Engineer: The target is a DUF2808 domain-containing protein from Cyanobacteriota: MAIAPAPAQAPTAGWKEVRGRGVSVQLPASFEGGDLEGEMPEVLQRLRLLGQDFEPTVRAIETNRSSFLLYAFDRRRGNTGALTNLNVGAAKVPSNLPLATVVDLNIKELPKPFRVVSRQMQGDNQTTILKLESTIEAFRLSQLQYFIRRGNTVYVLTYTTERSEFVAREPVFRQSAATFRSE

The starting nanobody, numbered sequentially along its chain: DVQLVESGGGLVQPGGSLRLSCAYSGSFFFAFNLDWYRQAPGKERELVAGIHSEVGSGADSTNYADSVKGRFTISRDSAKNTVYLQMNSLKPEDTAVYYCNADRMYSGYEFEYWGQGTQVTVSS

Folding the sequences together gives this model.
Amino acid sequence: MAIAPAPAQAPTAGWKEVRGRGVSVQLPASFEGGDLEGEMPEVLQRLRLLGQDFEPTVRAIETNRSSFLLYAFDRRRGNTGALTNLNVGAAKVPSNLPLATVVDLNIKELPKPFRVVSRQMQGDNQTTILKLESTIEAFRLSQLQYFIRRGNTVYVLTYTTERSEFVAREPVFRQSAATFRSE
Amino acid sequence: DVQLVESGGGLVQPGGSLRLSCAYSGSFFFAFNLDWYRQAPGKERELVAGIHSEVGSGADSTNYADSVKGRFTISRDSAKNTVYLQMNSLKPEDTAVYYCNADRMYSGYEFEYWGQGTQVTVSS
Repeated sequence: MAIAPAPAQAPTAGWKEVRGRGVSVQLPASFEGGDLEGEMPEVLQRLRLLGQDFEPTVRAIETNRSSFLLYAFDRRRGNTGALTNLNVGAAKVPSNLPLATVVDLNIKELPKPFRVVSRQMQGDNQTTILKLESTIEAFRLSQLQYFIRRGNTVYVLTYTTERSEFVAREPVFRQSAATFRSE
Repeated sequence: DVQLVESGGGLVQPGGSLRLSCAYSGSFFFAFNLDWYRQAPGKERELVAGIHSEVGSGADSTNYADSVKGRFTISRDSAKNTVYLQMNSLKPEDTAVYYCNADRMYSGYEFEYWGQGTQVTVSS
């Protein structure tokens, strides 16, 4: 090390690293989560303790375990009751298929309640950011989605919160996404 | 939106074989679950077989109802956007309408899709 050690400190006060399967991201300390094999039973139990209105979410996660490298949720419920959360997925894509094309196909296949509000390319075309809106079950939702290309893999980070909370939470989501690492 | 179209049903003698196909629209670069269900007249719809893609690896895992284990094989050809159900050693009890079902997570939410079904009749 070329520099004398500074005191060891977390990169952001009040944040922590959340580790999934082959991935990691930093989140505010109020978030809980992890990978599906190591921490899923404990994460799901804590989600159930937040209230009975989250049982459908628990069932959906249990049914779709193979869809997540990482899942995390904010223990602190906002005034709206909606669950603020992050999921991380991935797909293998041909290396010659541009990220823009992968995103185009994803948008074309978008389930009916979702609509794209904005789309932005970043980082020499290796990152695309979508903002989505939807209404699902009584909740009006906003999402910030990062499509991040790493070779033949596209990772998708999906941050979800209630629409009225999105403006306040978006800077935190963007800060979190900037900490994303894949092995 | 995702659409599912089953084909390959028909009439076959006991002990015969049949291959069902479920063609799905879309690229499905990201993981989703695809299952075959069946419903005989007067009975409830029951799961027959499922094929689920693992996130990251892309490897498929399969599961089967006990009544069809060893006789039916589910498989996927991703290049053709098709899932197959190979049905061997067919019995009259396999007579049913067979439905393709997809269950996918999108943006953290579950979406379910059904095909219209294809009739399989096992009769002498």

Analyst: All structures and outcomes here are model predictions, unverified by measurement.

Engineer: What does p.Phe30Tyr do in the binder's CDR1?

Analyst: It is predicted to be tolerated. Phe30 lies against target Ala90, Ala91 and Val156, whereas tyrosine's hydroxyl bonds to target Asn106. Neighboring binder Phe29 shifts too. The polar contact may offset the lost hydrophobic ones, and the parent sequence stays.

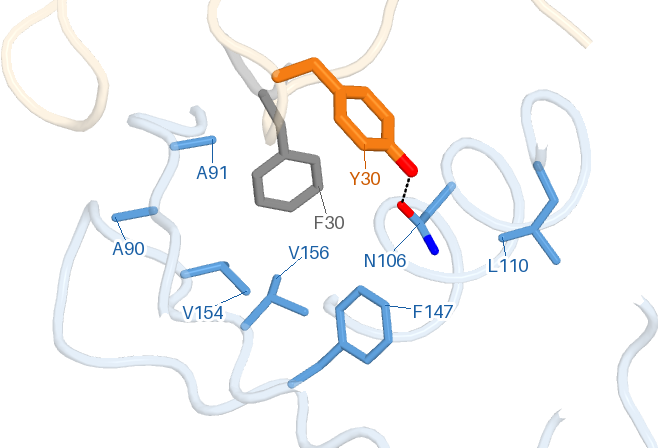
Binder p.Phe30Tyr near target Ala90, Asn106 and Val156, with the old side chain gray, the new orange and target residues blue. Dashes in these pictures mark polar contacts in a single prediction; a bond that most other predictions lack is treated as absent in the text.

Engineer: And p.Met105Asn, in CDR3?

Analyst: Predicted affinity is about unchanged, so it is not kept. Methionine touches target Asn64, Ser67 and Phe68, while the shorter, polar asparagine only grazes Asn64 and Phe68. Methionine's packing seems dispensable.

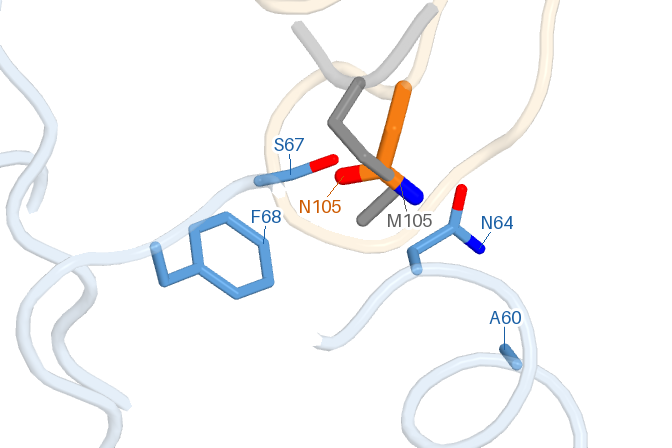
Binder p.Met105Asn beside target Asn64, Ser67 and Phe68.

Engineer: What about p.Phe28Val, p.Glu54Gln, p.Ser107Lys and p.Gly108Arg together?

Analyst: They bring a large predicted loss and are dropped. The mutant has no reliable binding pose. Of the original residues, only Ser107 is well engaged, touching target Phe114 and hydrogen-bonding to Gln143 and Gln145. Long, positive side chains may crowd this part of CDR3, but no edit is isolated.

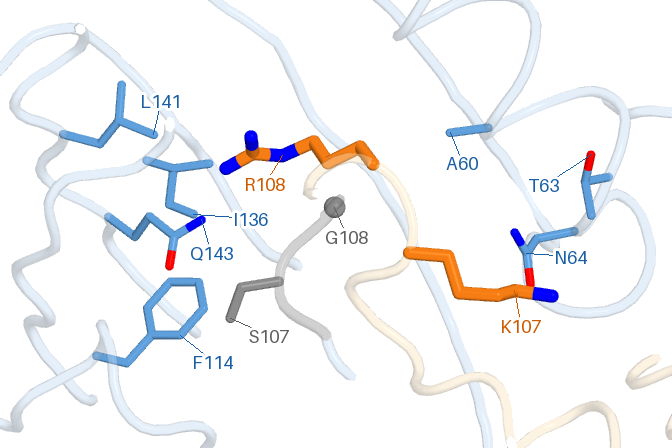
Binder p.Ser107Lys and p.Gly108Arg overlaid on the parent's pose, near target Asn64, Phe114 and Gln143.

Engineer: How do p.Asp103Glu, p.Arg104Asp, p.Tyr109Phe and p.Phe111Gly fare?

Analyst: This CDR3 set is predicted to be severely damaging and is discarded. Its placement becomes uncertain. Glycine removes a ring that meets target Pro111, Pro113 and Phe114, and Asp104 puts negative charge near target Glu109. Either could hurt, though the other edits cannot be excluded.

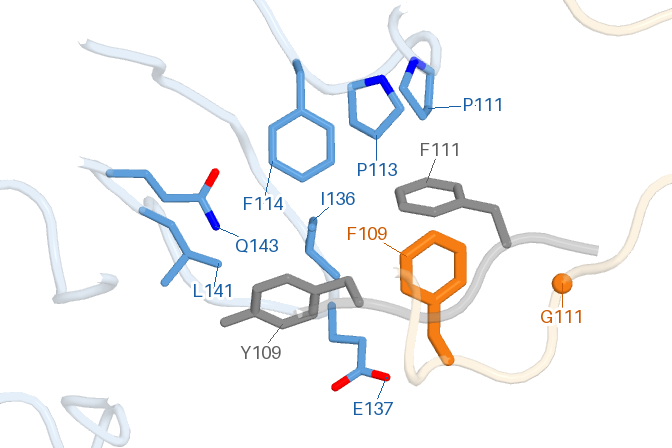
Binder p.Tyr109Phe and p.Phe111Gly overlaid on the parent's pose, near target Pro111, Phe114 and Ile136.

Engineer: What happens with p.Ser107Gly?

Analyst: Predicted affinity is higher, and this becomes the parent sequence. Serine's hydrogen bonds to target Gln143 and Gln145 disappear, and glycine makes only faint contact, which alone doesn't explain a gain. Its flexibility may let CDR3 settle better, as binder Glu110 now reaches target Ala60.

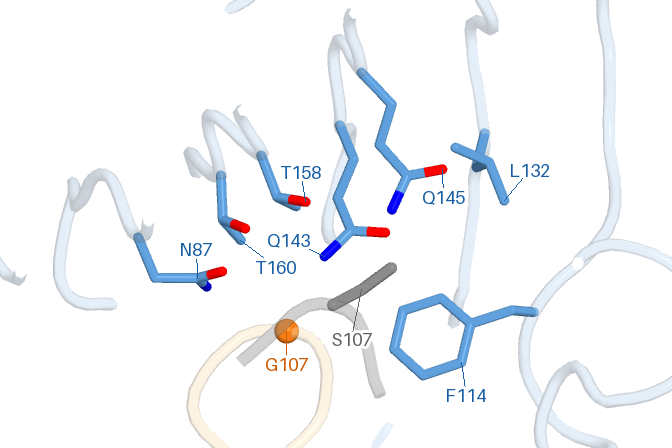
Binder p.Ser107Gly beside target Phe114, Gln143 and Gln145.

Engineer: What of p.Phe29Arg, p.Ser53Asn, p.Glu54Phe and p.Asp103Gly?

Analyst: The predicted loss is large, so the parent sequence stands. No dependable pose emerges. Phe29 occupies a hydrophobic patch of target Ala91, Val102, Phe147, Val154 and Val156, where arginine's charge could be costly. Ser53's backbone bond to target Ser66 might also suffer, but the causes are inseparable.

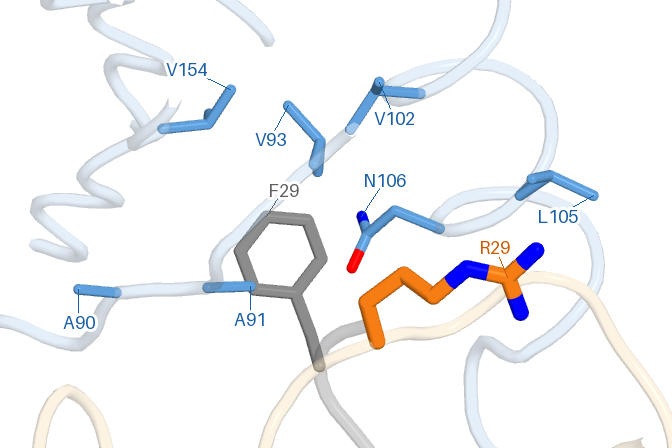
Binder p.Phe29Arg overlaid on the parent's pose, near target Ala91, Val102 and Val154.

Engineer: And p.Phe29Trp with p.Gly107Ser?

Analyst: The pair is predicted to be damaging and is left behind. Tryptophan keeps target Val102 but leaves Phe147, Val154 and Val156 for Val93, Pro94, Leu97 and Leu105. Serine recovers its bonds to target Gln143 and Gln145. Since it reverses the earlier gain, tryptophan need not be responsible.

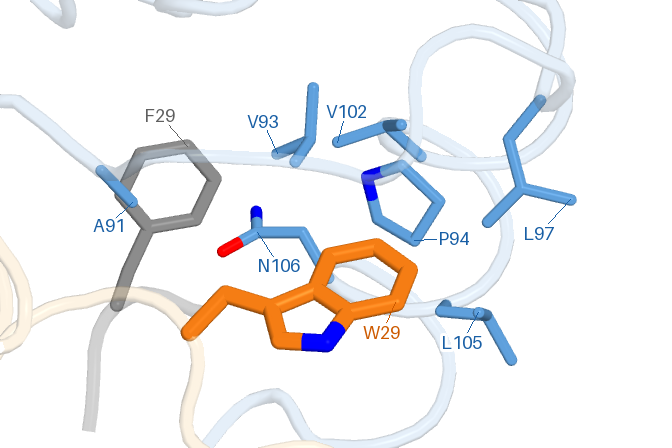
Binder p.Phe29Trp among target Val93, Leu97, Val102 and Leu105.

Engineer: How about p.Phe29Gln with p.Val55Ile?

Analyst: Predicted affinity is lower, and neither is kept. Polar Gln29 finds no lasting contact in place of phenylalanine's hydrophobic ones. In CDR2, Ile55 retains valine's backbone bond to target Ser66 and adds one to Arg21, but loses Phe68, Gly89 and Ala90. Lost packing at either position could account for it.

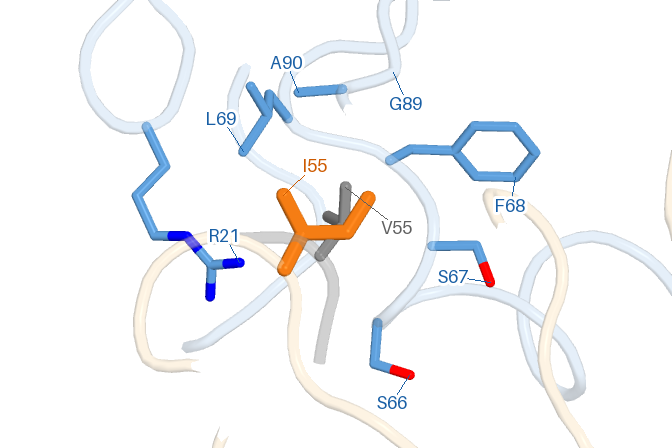
Binder p.Val55Ile near target Arg21, Ser66, Phe68 and Ala90.

Engineer: What comes of p.Met105Ile with p.Tyr113Val?

Analyst: They are predicted to be tolerated, leaving the parent sequence in place. Branched isoleucine keeps target Asn64 and Phe68 but misses Ala60 and Ile61, which methionine reaches in this parent. Binder Tyr113 only brushes target Pro111, so valine probably has little to lose.

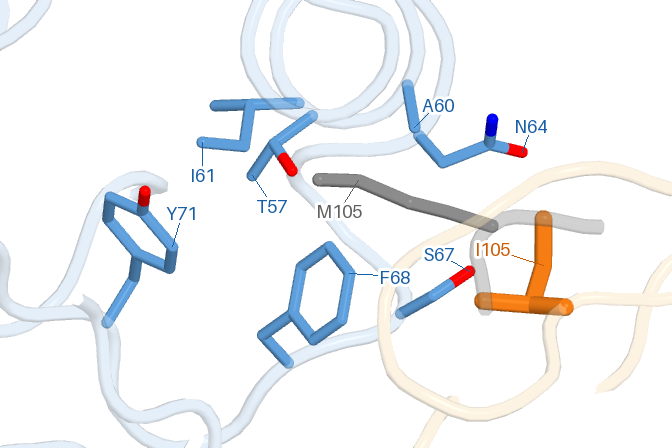
Binder p.Met105Ile beside target Ala60, Ile61, Asn64 and Phe68.

Engineer: And p.Ser27Asp?

Analyst: It is predicted to be neutral and is not adopted. Ser27's hydrogen bonds to target Glu109 vanish, as might be expected with an acid facing an acid. Binder Phe28 now leans against Glu109, perhaps compensating.

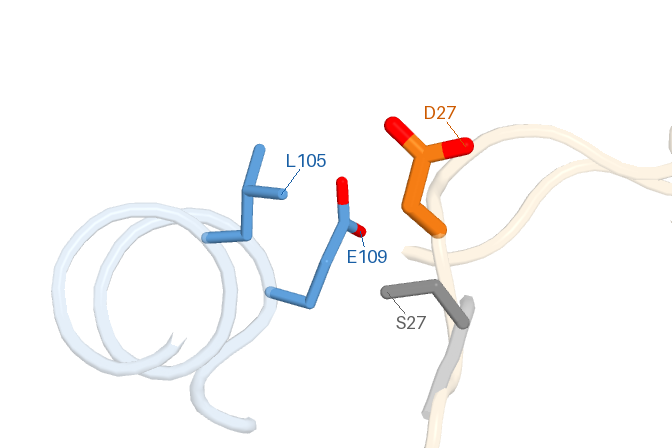
Binder p.Ser27Asp near target Leu105 and Glu109.

Engineer: What do p.Phe29Leu, p.Glu54Ile, p.Met105Phe and p.Tyr106His do?

Analyst: They give a predicted gain and form the new parent sequence. The smaller Leu29 touches target Val102 and Leu105, while binder Phe30 takes up target Ala90 and Ala91. Ile54 removes a negative charge near target Glu37. Phe105 keeps methionine's contacts using a more rigid side chain. His106 stays against target Pro111 and Phe114 but bonds to Gln143, where tyrosine used Gln145. No single edit can be credited.

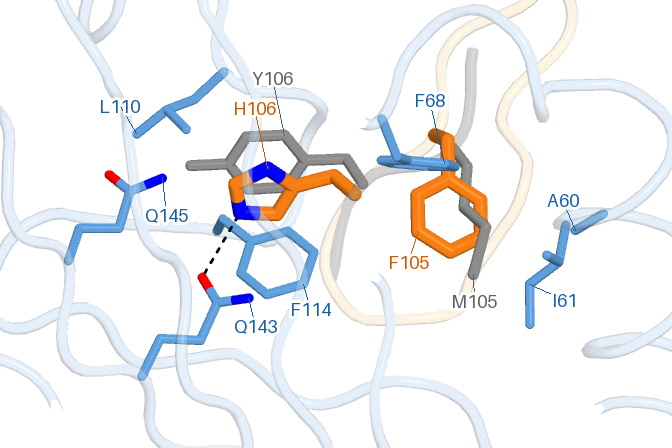
Binder p.Tyr106His and p.Met105Phe near target Ile61, Phe68, Phe114 and Gln143.

Engineer: What about p.Val55Ala, p.Phe105Gly, p.Tyr109Phe and p.Glu110Asn?

Analyst: Predicted affinity holds about level, and the parent sequence stays. Ala55 keeps the backbone bond to target Ser66 with less packing. Gly105 gives up the ring's contacts, but it and Asn110 each hydrogen-bond to target Asn64. Phe109 retains target Ile136 and Leu141 and adds Phe139. These additions may balance the losses.

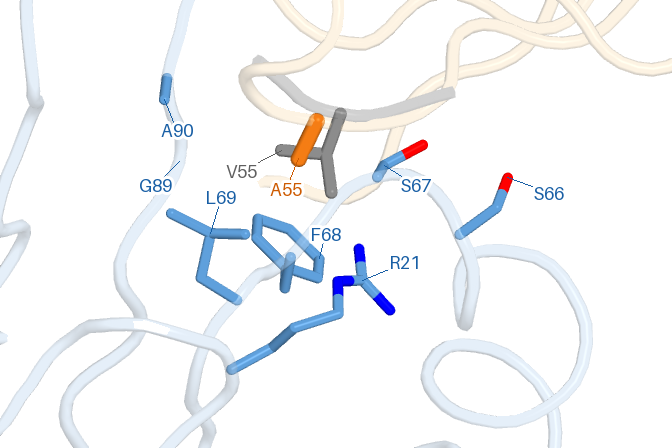
Binder p.Val55Ala beside target Ser66, Ser67, Phe68 and Leu69.

Engineer: And p.Gly26Ser, p.Phe28Trp, p.Gly56Tyr and p.Phe105Trp?

Analyst: The mutant is predicted to be highly damaging and is set aside. Ser26 makes no stable contact, and position 28 loses its backbone bond to target Glu109. Tyr56 meets target Arg21 but forfeits glycine's backbone pairing with Ala90. Trp105 moves from target Ala60 and Ile61 toward Tyr71 and Asn87. Added bulk may unseat the loops, though which edit matters is unresolved.

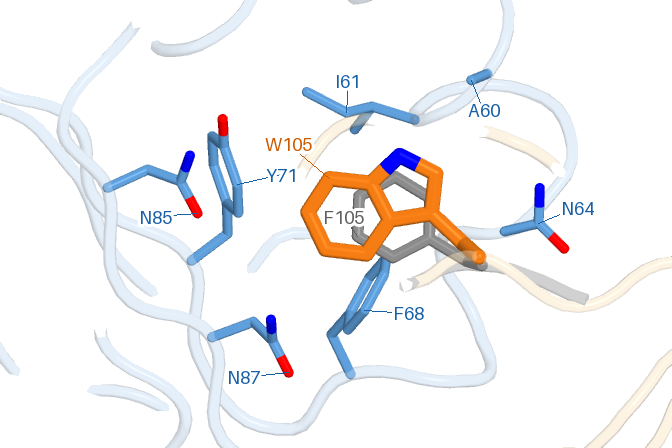
Binder p.Phe105Trp among target Ala60, Ile61, Phe68, Tyr71 and Asn87.

Engineer: How do p.Phe28Trp, p.Tyr109Gln, p.Phe111Leu and p.Tyr113His compare?

Analyst: Predicted affinity is far lower, so none carries forward. The binder cannot be placed with confidence. Tyr109's ring had met target Ile136 and Leu141, and Phe111's had met Pro111, Pro113, Phe114 and Ile136. Removing both may strip that hydrophobic surface of its partners, though Trp28 also appears in the preceding loss.

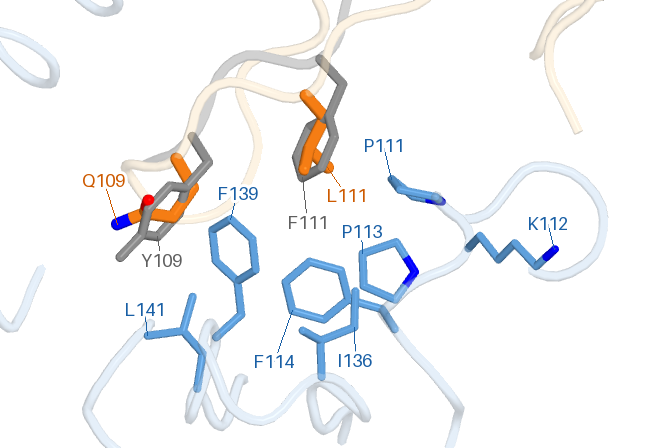
Binder p.Phe111Leu and p.Tyr109Gln near target Pro111, Phe114, Ile136 and Leu141.

Engineer: What follows from p.Asp103Phe with p.Gly108Asn?

Analyst: The pair is predicted to be advantageous and joins the parent sequence. Phe103 trades aspartate's hydrogen bond to target Asn64 for packing against Thr63 and Asn64, and binder Phe105 and Glu110 now bond to Asn64. Asn108 keeps glycine's backbone bond to target Thr57, while its amide adds bonds to Asn85 and the Leu83 backbone. Either edit, or both, could supply the gain.

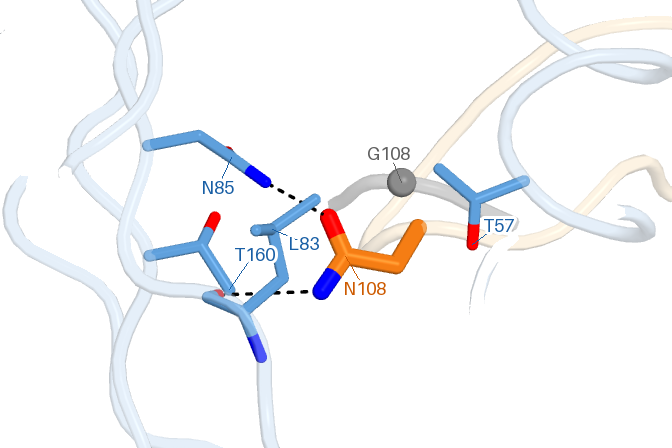
Binder p.Gly108Asn beside target Thr57, Leu83 and Asn85.

Engineer: And p.Tyr109Leu?

Analyst: It causes a large predicted loss and is not kept. Tyrosine rests against target Ile136, whereas leucine turns to Phe114 and Leu141. Binder Leu29, Phe30 and Phe103 also lose contacts. With phenylalanine tolerated here in one combination, a flat ring may matter more than hydrophobicity alone.

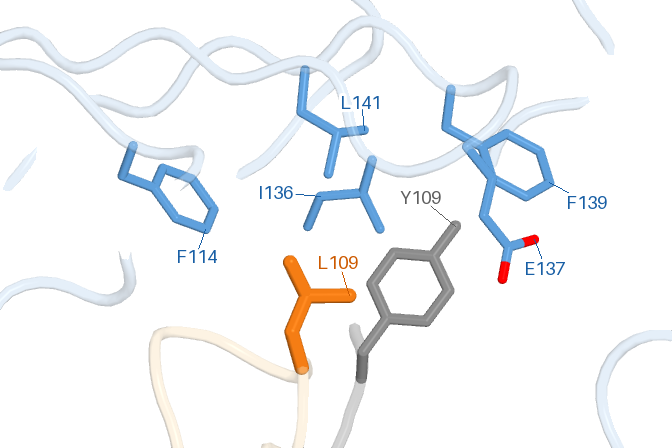
Binder p.Tyr109Leu near target Phe114, Ile136 and Leu141.

Engineer: Which design is best overall?

Analyst: The one carrying p.Phe29Leu, p.Glu54Ile, p.Asp103Phe, p.Met105Phe, p.Tyr106His, p.Ser107Gly and p.Gly108Asn. Its predicted affinity is far higher than the starting design's, with a confidently modelled interface: DVQLVESGGGLVQPGGSLRLSCAYSGSFLFAFNLDWYRQAPGKERELVAGIHSIVGSGADSTNYADSVKGRFTISRDSAKNTVYLQMNSLKPEDTAVYYCNAFRFHGNYEFEYWGQGTQVTVSS

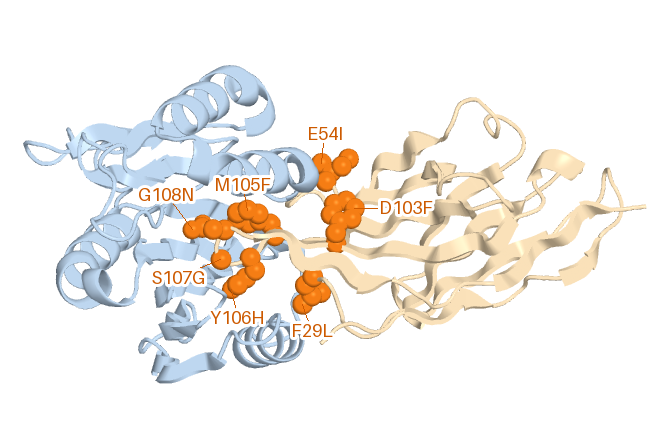
The final complex, with the target pale blue, the binder pale orange and side chains differing from the start as orange spheres.

Engineer: What does this target want from a binder?

Analyst: The predictions favor hydrophobic side chains in CDR1, with Leu29 against target Val102 and Leu105, and Phe30 against Ala90, Ala91, Phe147, Val154 and Val156. In CDR2 they favor compact Val55 and Gly56, whose backbones pair with target Ser66 and Ala90.

In CDR3, the clearest preferences are glycine at 107 and an aromatic ring at 109, beside target Ile136. His106 and Phe111 cover target Pro111 and Phe114. Phe103 against target Thr63 and Asn64 is favored together with Asn108, whose amide bonds to target Leu83 and Asn85. Position 105 accepts varied side chains.

The predictions argue against leucine at 109. Less certainly, because these edits come in groups, they disfavor polar or charged residues at 29, long positive ones at 107 and 108, added bulk at 28 and 56, and removing the ring at 111.